Substitutions in a minibinder designed against peptide deformylase 2

The target was peptide deformylase 2 from Clostridium perfringens.

Target sequence: MAVKKIVQIGHEALKKVSEPVKDVNEVKGLIQDLKDTLATVEGIGLAAPQIAVNKRVVYINFGDGENEYVLINPEVTGVSKETYEDYEGCLSYVMHEGLVERPRAVRIQALNEKGELKVYEAQDLLARCFLHEIDHLEGIMYVDRAKEMYELVEK

Starting binder sequence: MKVSELLEKFKKKFPKAFEKYEKAFLKRLEEYLEENGLTPDSEMPANEFLQVFYNFRRAYMYERRVPLDSQRKLNQ

This is the structural model for those sequences.
Amino acid sequence: MAVKKIVQIGHEALKKVSEPVKDVNEVKGLIQDLKDTLATVEGIGLAAPQIAVNKRVVYINFGDGENEYVLINPEVTGVSKETYEDYEGCLSYVMHEGLVERPRAVRIQALNEKGELKVYEAQDLLARCFLHEIDHLEGIMYVDRAKEMYELVEK
Amino acid sequence: MKVSELLEKFKKKFPKAFEKYEKAFLKRLEEYLEENGLTPDSEMPANEFLQVFYNFRRAYMYERRVPLDSQRKLNQ
């Protein structure tokens, strides 16, 4: 278990397509590292490439005790026709945000920590979070999709 | 989950934001609840609560500026 450095935009790991996990038992340490790392920052999702590990593992935790997900080898299996724009930020590009259009609802499938295949359906912020984090596994950051980019200055 | 319970959980999740902006956020949350016919004892999805928090953070804590290079392109 360890808190890892969150690599920043420009780092090669963020640009790579991540490799599938062949055995979920081999990524238990990685999963714990994602959990430990996310707990130290004010974010709700973290993908393995953001800690310089190119494996297809995503961790999401809203902090509400209900919306916590470990996604191994996630795949998008369906999206709504309706899309909407909202602002996104990323722990790998601090003090910036972009306006990104995404589907309102999504269906994904992924292995959980136990290696069981699960189907998740989500809408609104959770759907956006799923798609944002899955993009990292493809070497895609929200800046690649954003219609407008903004630098944030604290008021 | 009750709005009041979500508030306590999100204070733990976003301690730096709440340390500085708690009073302002509570005012915005109260306004949101009134606009939607809700109270602190009402149940709300965490997804919705977090969206309210992000909208507040975006509007209250930060100015958004077009990056300098983009501003030069727009002026060309």
């Amino acid at each position: 278990m360890a808190v890892k450095k969150i690599v920043q935009i420009g780092h090669e790991a963020l640009k790579k397509v991540s490799e599938p996990v062949k055995d979920v038992n081999e990524v238990k340490g990685l999963i714990q590292d994602l959990k430990d790392t996310l707990a130290t920052v004010e974010g709700i999702g973290l993908a393995a490439p953001q800690i310089a590990v190119n494996k297809r593992v995503v961790y999401i935790n809203f902090g509400d005790g209900e919306n916590e997900y470990v996604l191994i080898n996630p795949e998008v299996t369906g999206v709504s026709k309706e899309t909407y724009e909202d602002y996104e930020g990323c722990l790998s590009y601090v003090m910036h945000e972009g306006l990104v259009e995404r589907p309102r609802a999504v269906r994904i499938q992924a292995l959980n920590e136990k290696g069981e295949l699960k189907v998740y359906e989500a809408q609104d912020l959770l759907a956006r979070c799923f798609l944002h984090e899955i993009d990292h596994l493809e070497g895609i950051m929200y800046v690649d999709r954003a219609k407008e980019m903004y630098e944030l200055v604290e008021k | 989950m009750k709005v009041s319970e979500l508030l306590e959980k999100f204070k733990k999740k976003f301690p730096k934001a709440f340390e500085k902006y708690e009073k302002a956020f509570l005012k915005r949350l109260e306004e949101y609840l009134e606009e939607n016919g809700l109270t602190p004892d009402s149940e709300m999805p965490a997804n919705e609560f977090l969206q309210v928090f992000y909208n507040f953070r975006r509007a209250y804590m930060y100015e958004r500026r077009v990056p300098l290079d983009s501003q030069r392109k727009l002026n060309q």

All structures and binding outcomes were predicted computationally, and none was measured.

Trial 1 introduced Lys13His, Arg58Lys and Arg65Ile into the binder. Lys13 had hydrogen-bonded to the target backbone at Gly43 and Asn61, Arg58 had formed a salt bridge with target Glu97, and Arg65 had paired backbones with target Glu151. The variant ranked far below the starting design. The binder shifted, those bonds disappeared, and Lys58 turned to target Asp86, possibly because lysine has less reach than arginine.

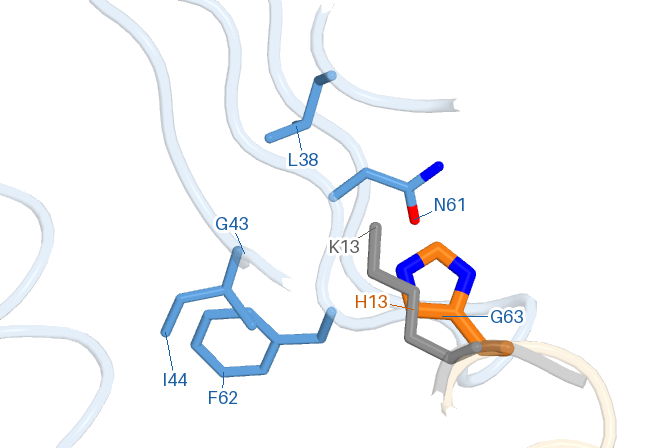
Lys13His, with the old side chain gray, the new one orange and target residues, including Gly43, Asn61 and Gly63, blue. The close-ups each come from a single predicted structure, whose polar contacts are dashed; the text counts only contacts that most of the models share.

Trial 2 combined Leu50Ile in helix 3 with Tyr62Pro and Arg64Glu in the strand. Leu50 had touched target Ile44, Phe62 and Leu125, while both strand residues had contacted target Leu152 and its surroundings. The predicted effect was negative. In a shifted pose, Ile50 lost Ile44, Pro62 made little contact, and Glu64 paired with target Val153. Proline, lacking a backbone amide hydrogen, may have disturbed strand alignment.

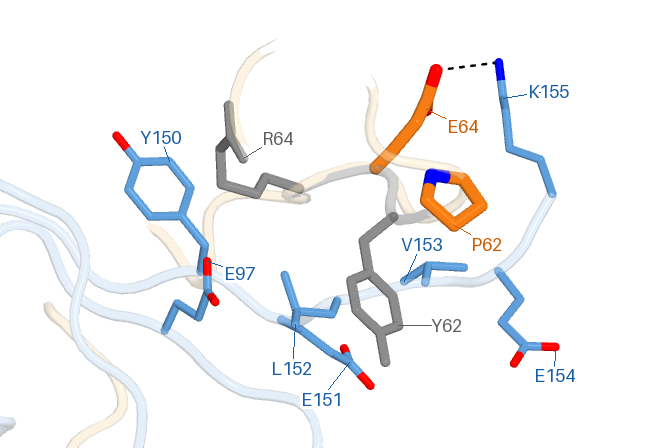
Arg64Glu and Tyr62Pro beside target Glu97 and Tyr150 through Lys155.

Trial 3 made Gln51His and Met61Gln in helix 3, where the original residues had hydrogen-bonded to target Asp86 and Lys155, respectively. The calculation disfavored the pair. Both bonds survived, leaving no local explanation, although binder Tyr21 and Asn47 lost bonds elsewhere.

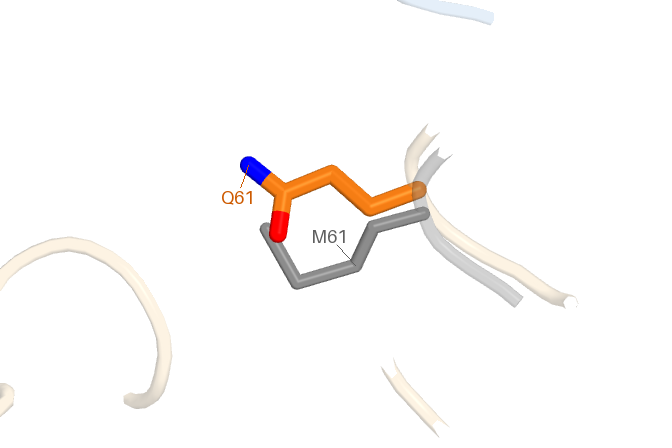
The Met61Gln site, with no target residue near enough to show.

Trial 4 comprised Lys16Asn, Leu50Thr and Arg58Ala, replacing residues that had engaged the target's Glu42, hydrophobic Phe62 patch and Glu97, respectively. It ranked far lower. The binder moved, Thr50 touched only Phe62, and Ala58 had no stable partner. Lost nonpolar packing and charge pairing probably contributed.

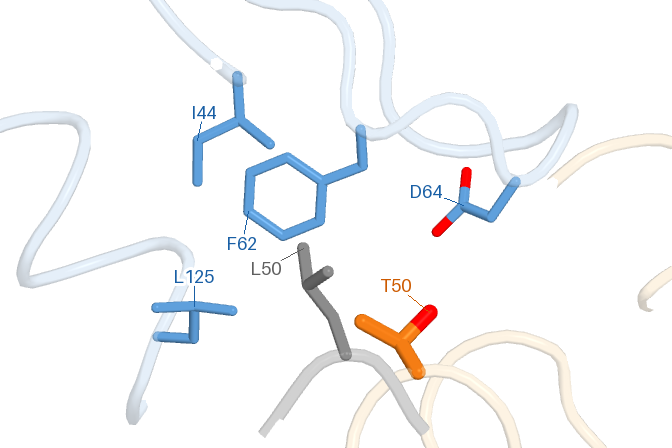
Leu50Thr near target Ile44, Phe62, Asp64 and Leu125.

In trial 5, Phe10Trp in helix 1 and Phe14Lys in the following loop replaced rings that had rested on target Asp64 and Glu42. A much weaker binder was expected. The complex could not be modelled reliably, so contacts offered no explanation.

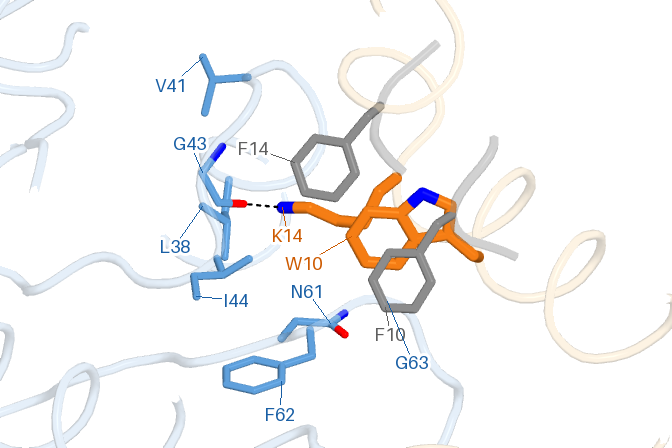
Phe10Trp and Phe14Lys with target residues including Val41, Ile44 and Phe62.

Trial 6 paired Arg58Lys with Arg64Val. Both arginines had lain against target Tyr87, with Arg58 also bridging to Glu97. The predicted effect was strongly negative. Lys58 again paired with target Asp86 instead, and Val64 kept target Tyr150 and Leu152 but lost Tyr87, suggesting that long side chains suited this region.

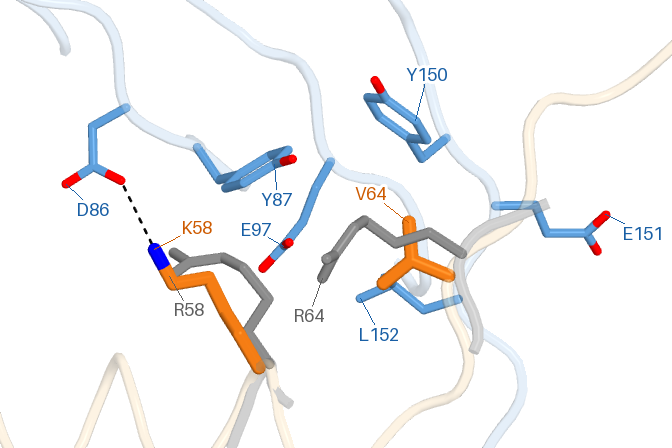
Arg64Val and Arg58Lys near target Asp86, Tyr87, Glu97, Tyr150 and Leu152.

Trial 7 placed Gln51Trp and Tyr54Trp in helix 3, at contacts with target Asp86 and Leu125. The design ranked worse. Both contacts persisted and Trp54 also reached target Ile44, but binder Pro15 and Tyr21 lost interactions. The bulky rings may have disturbed the fit elsewhere.

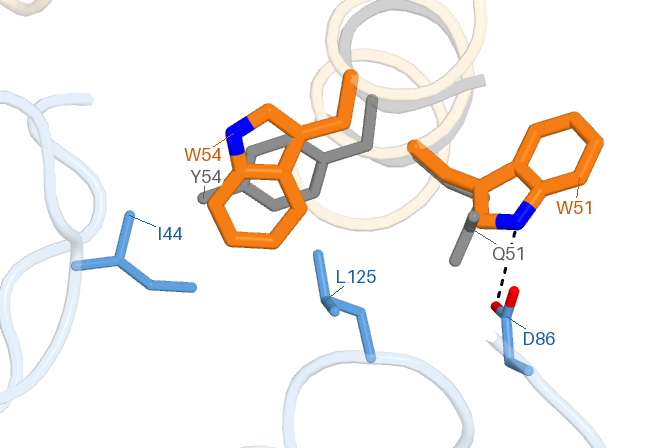
Gln51Trp and Tyr54Trp beside target Ile44, Asp86 and Leu125.

Trial 8 combined Lys16Arg in helix 2 with Val66Leu and Pro67Leu at the strand's end. Lys16 had contacted target Glu42, Val66 had touched target Tyr150, and Pro67 had only grazed target Met149 through Glu151. The variant ranked higher and became the best design so far. Leu66 added contact with target Glu148, while Leu67 nestled against Met149 and paired with its backbone. Binder Arg72 also gained a bond to target Val143. Replacing proline plausibly extended the strand pairing, although no substitution was tested alone.

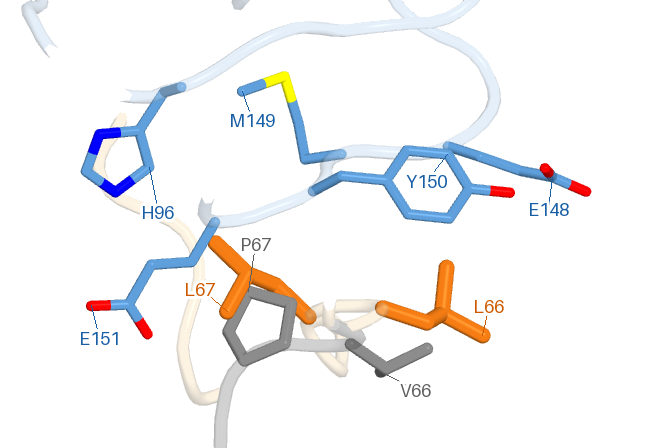
Pro67Leu and Val66Leu beside target His96 and Glu148 through Glu151.

Trial 9 added Phe10Asp, Pro15Ala and Arg72Lys to that design. Phe10 and Pro15 had touched target Asp64 and Glu42, and Arg72 had bonded to the target backbone at Val143 and Ala146. These changes were disfavored by the calculation. Ala15 made a backbone bond to Glu42, but Asp10 and Lys72 had no lasting contacts. Asp64 may have repelled the new aspartate, and lysine perhaps could not reproduce arginine's branched hydrogen bonding.

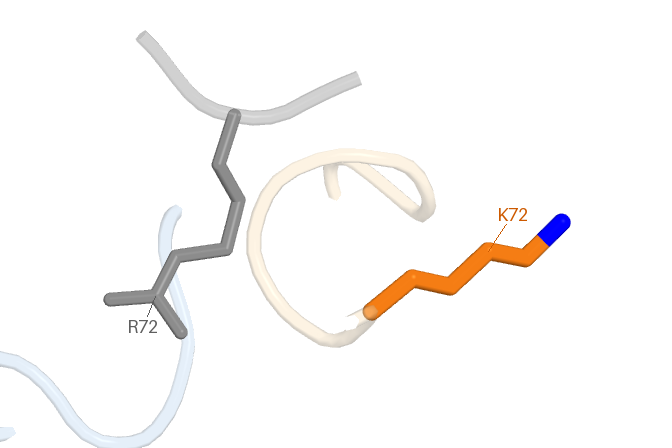
Arg72Lys, with the old binder superimposed on the new pose.

Trial 10 made Arg16Ser and Lys20Ser in helix 2. The Arg16 backbone had bonded to target Glu42, whereas Lys20 had only brushed target Glu154 and Lys155. The result ranked lower. Ser16 added a hydrogen bond to Glu42, but Ser20 was disengaged. Removing positive charges near target glutamates may have outweighed the new bond.

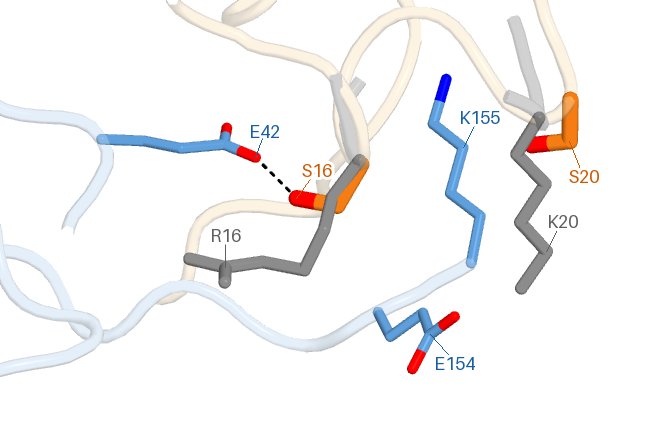
Arg16Ser and Lys20Ser with target Glu42, Glu154 and Lys155.

Trial 11 introduced Asn47Gly in helix 3 and Arg65Tyr in the strand. Asn47 had bonded to the target backbone at Gln123 and Leu126, and Arg65 to that of Glu151. The calculation favored the pair, and both were carried forward. Gly47 gave up the asparagine's bonds, while Tyr65 preserved backbone pairing and lay against target Val153. Aromatic packing on this nonpolar residue may have helped, but the two contributions could not be separated.

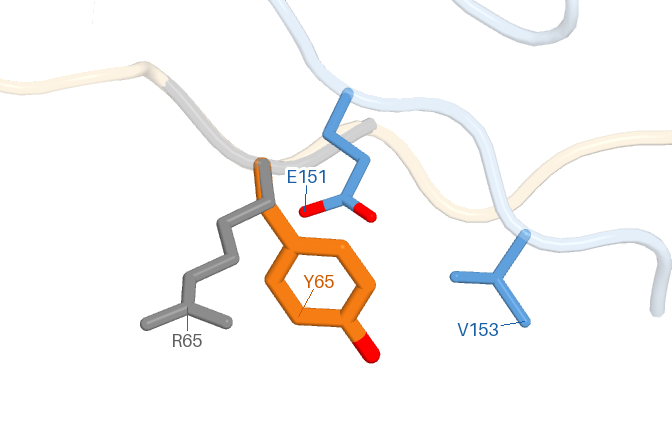
Arg65Tyr beside target Glu151 and Val153.

Trial 12 comprised Met1Trp, Phe14Tyr and Arg64Glu. Met1 had scarcely reached the target, Phe14 had touched its Glu42, and Arg64 had contacted its Tyr87, Tyr150 and Leu152 while bridging to Glu97. The variant ranked far below the best design so far. No dependable pose emerged, so repulsion between binder Glu64 and target Glu97 remained conjecture.

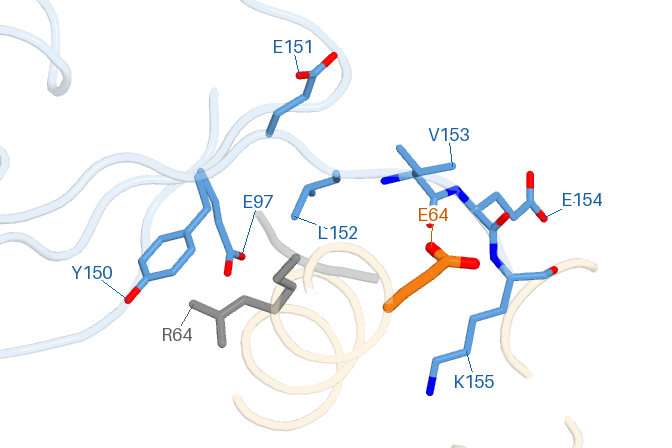
Arg64Glu overlaid on the earlier design's pose, near target Glu97 and Tyr150 through Lys155.

Trial 13 combined Ala17Ile, Ala46Leu and Lys73Arg. Ala17 had grazed target Glu42, Ala46 had touched target Asp64, and Lys73, in the tail, had rested on target Ile9 and Tyr93. The predicted effect was large and negative. Ile17 and Leu46 gained packing, but Arg73 disengaged and binder Asn75 lost hydrogen bonds. Loosening the tail probably cost more than the helices gained.

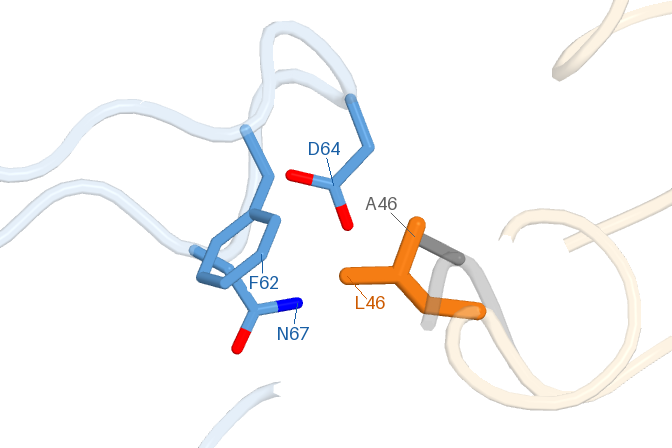
Ala46Leu near target Phe62, Asp64 and Asn67.

Trial 14 made Leu6Pro, Lys20Arg and Leu67Ile. Leu6 had brushed target Asp64, Lys20 had bonded to target Lys155, and Leu67 had paired with target Met149. This was expected to be a far weaker binder. Its placement was too uncertain for contacts to explain the result, although proline could have disrupted helix 1.

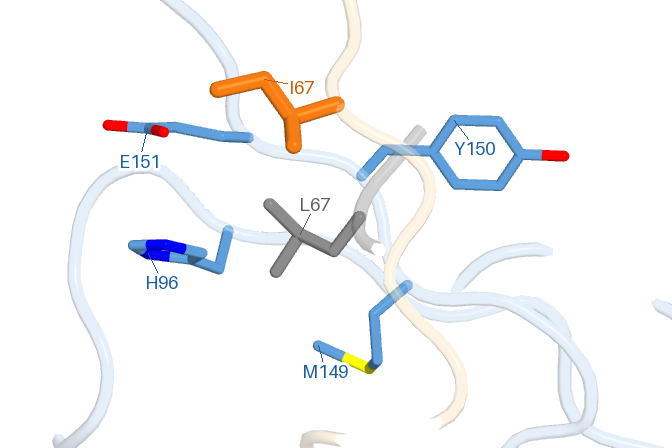
Leu67Ile with target His96, Met149, Tyr150 and Glu151.

Trial 15 paired Tyr60Val in helix 3 with Asn75Val in the tail. Tyr60 had hardly contacted the target, whereas Asn75 had hydrogen-bonded to its Leu14, Gly139 and Asp144. The calculation strongly disfavored the variant. Val75 merely grazed target Tyr93, and binder Lys73 lost its packing. Valine's side chain cannot form hydrogen bonds, which likely helped release the tail.

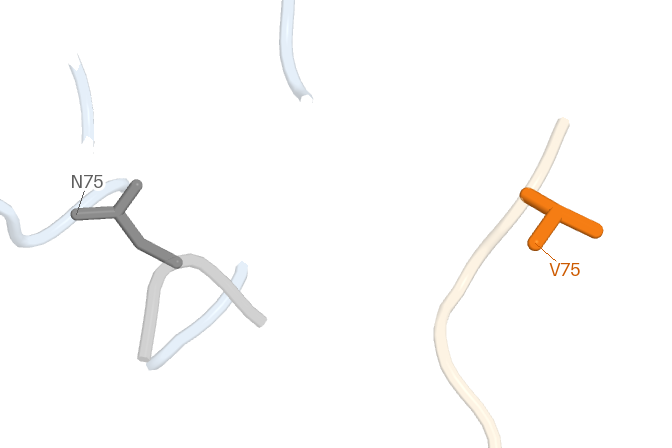
Asn75Val, with the old binder aligned to the new pose.

Trial 16 introduced Pro15Glu and Asn75Leu, replacing the proline that had touched target Glu42 and the same hydrogen-bonding asparagine. It ranked far worse. The binder shifted, and neither new residue maintained contact. Repulsion from Glu42 and loss of the tail's polar anchor were both plausible causes.

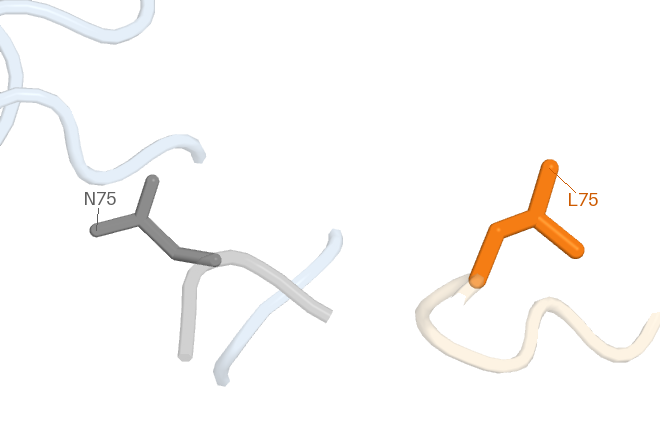
Asn75Leu, with the old binder overlaid on the new pose.

The best design overall came from trial 11 and ranked far higher than the start. It carried Lys16Arg, Asn47Gly, Arg65Tyr, Val66Leu and Pro67Leu.

Final binder sequence: MKVSELLEKFKKKFPRAFEKYEKAFLKRLEEYLEENGLTPDSEMPAGEFLQVFYNFRRAYMYERYLLLDSQRKLNQ

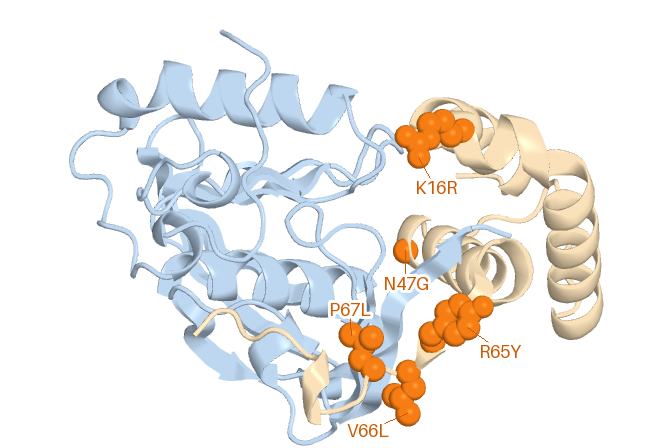
The final complex, with the target pale blue, the binder pale orange and side chains differing from the start as orange spheres.

Because substitutions were always grouped, individual preferences remained inferences. The predictions favored backbone pairing along target Met149 to Lys155, supported by tyrosines at binder positions 62 and 65 and leucines at 66 and 67. They favored arginines at 58 and 64 beside target Glu97, leucine at 50 against target Phe62 and Leu125, phenylalanines at 10 and 14, and basic residues at 13, 16 and 20. In the binder's tail, the preferred arrangement had Arg72 and Asn75 bonding to the target backbone and Lys73 packing alongside. Disfavored designs included those with proline in the strand or helix 1, acidic residues facing target carboxylates, shorter replacements for the interface arginines, tryptophans at 51 and 54, or a hydrophobic residue at 75.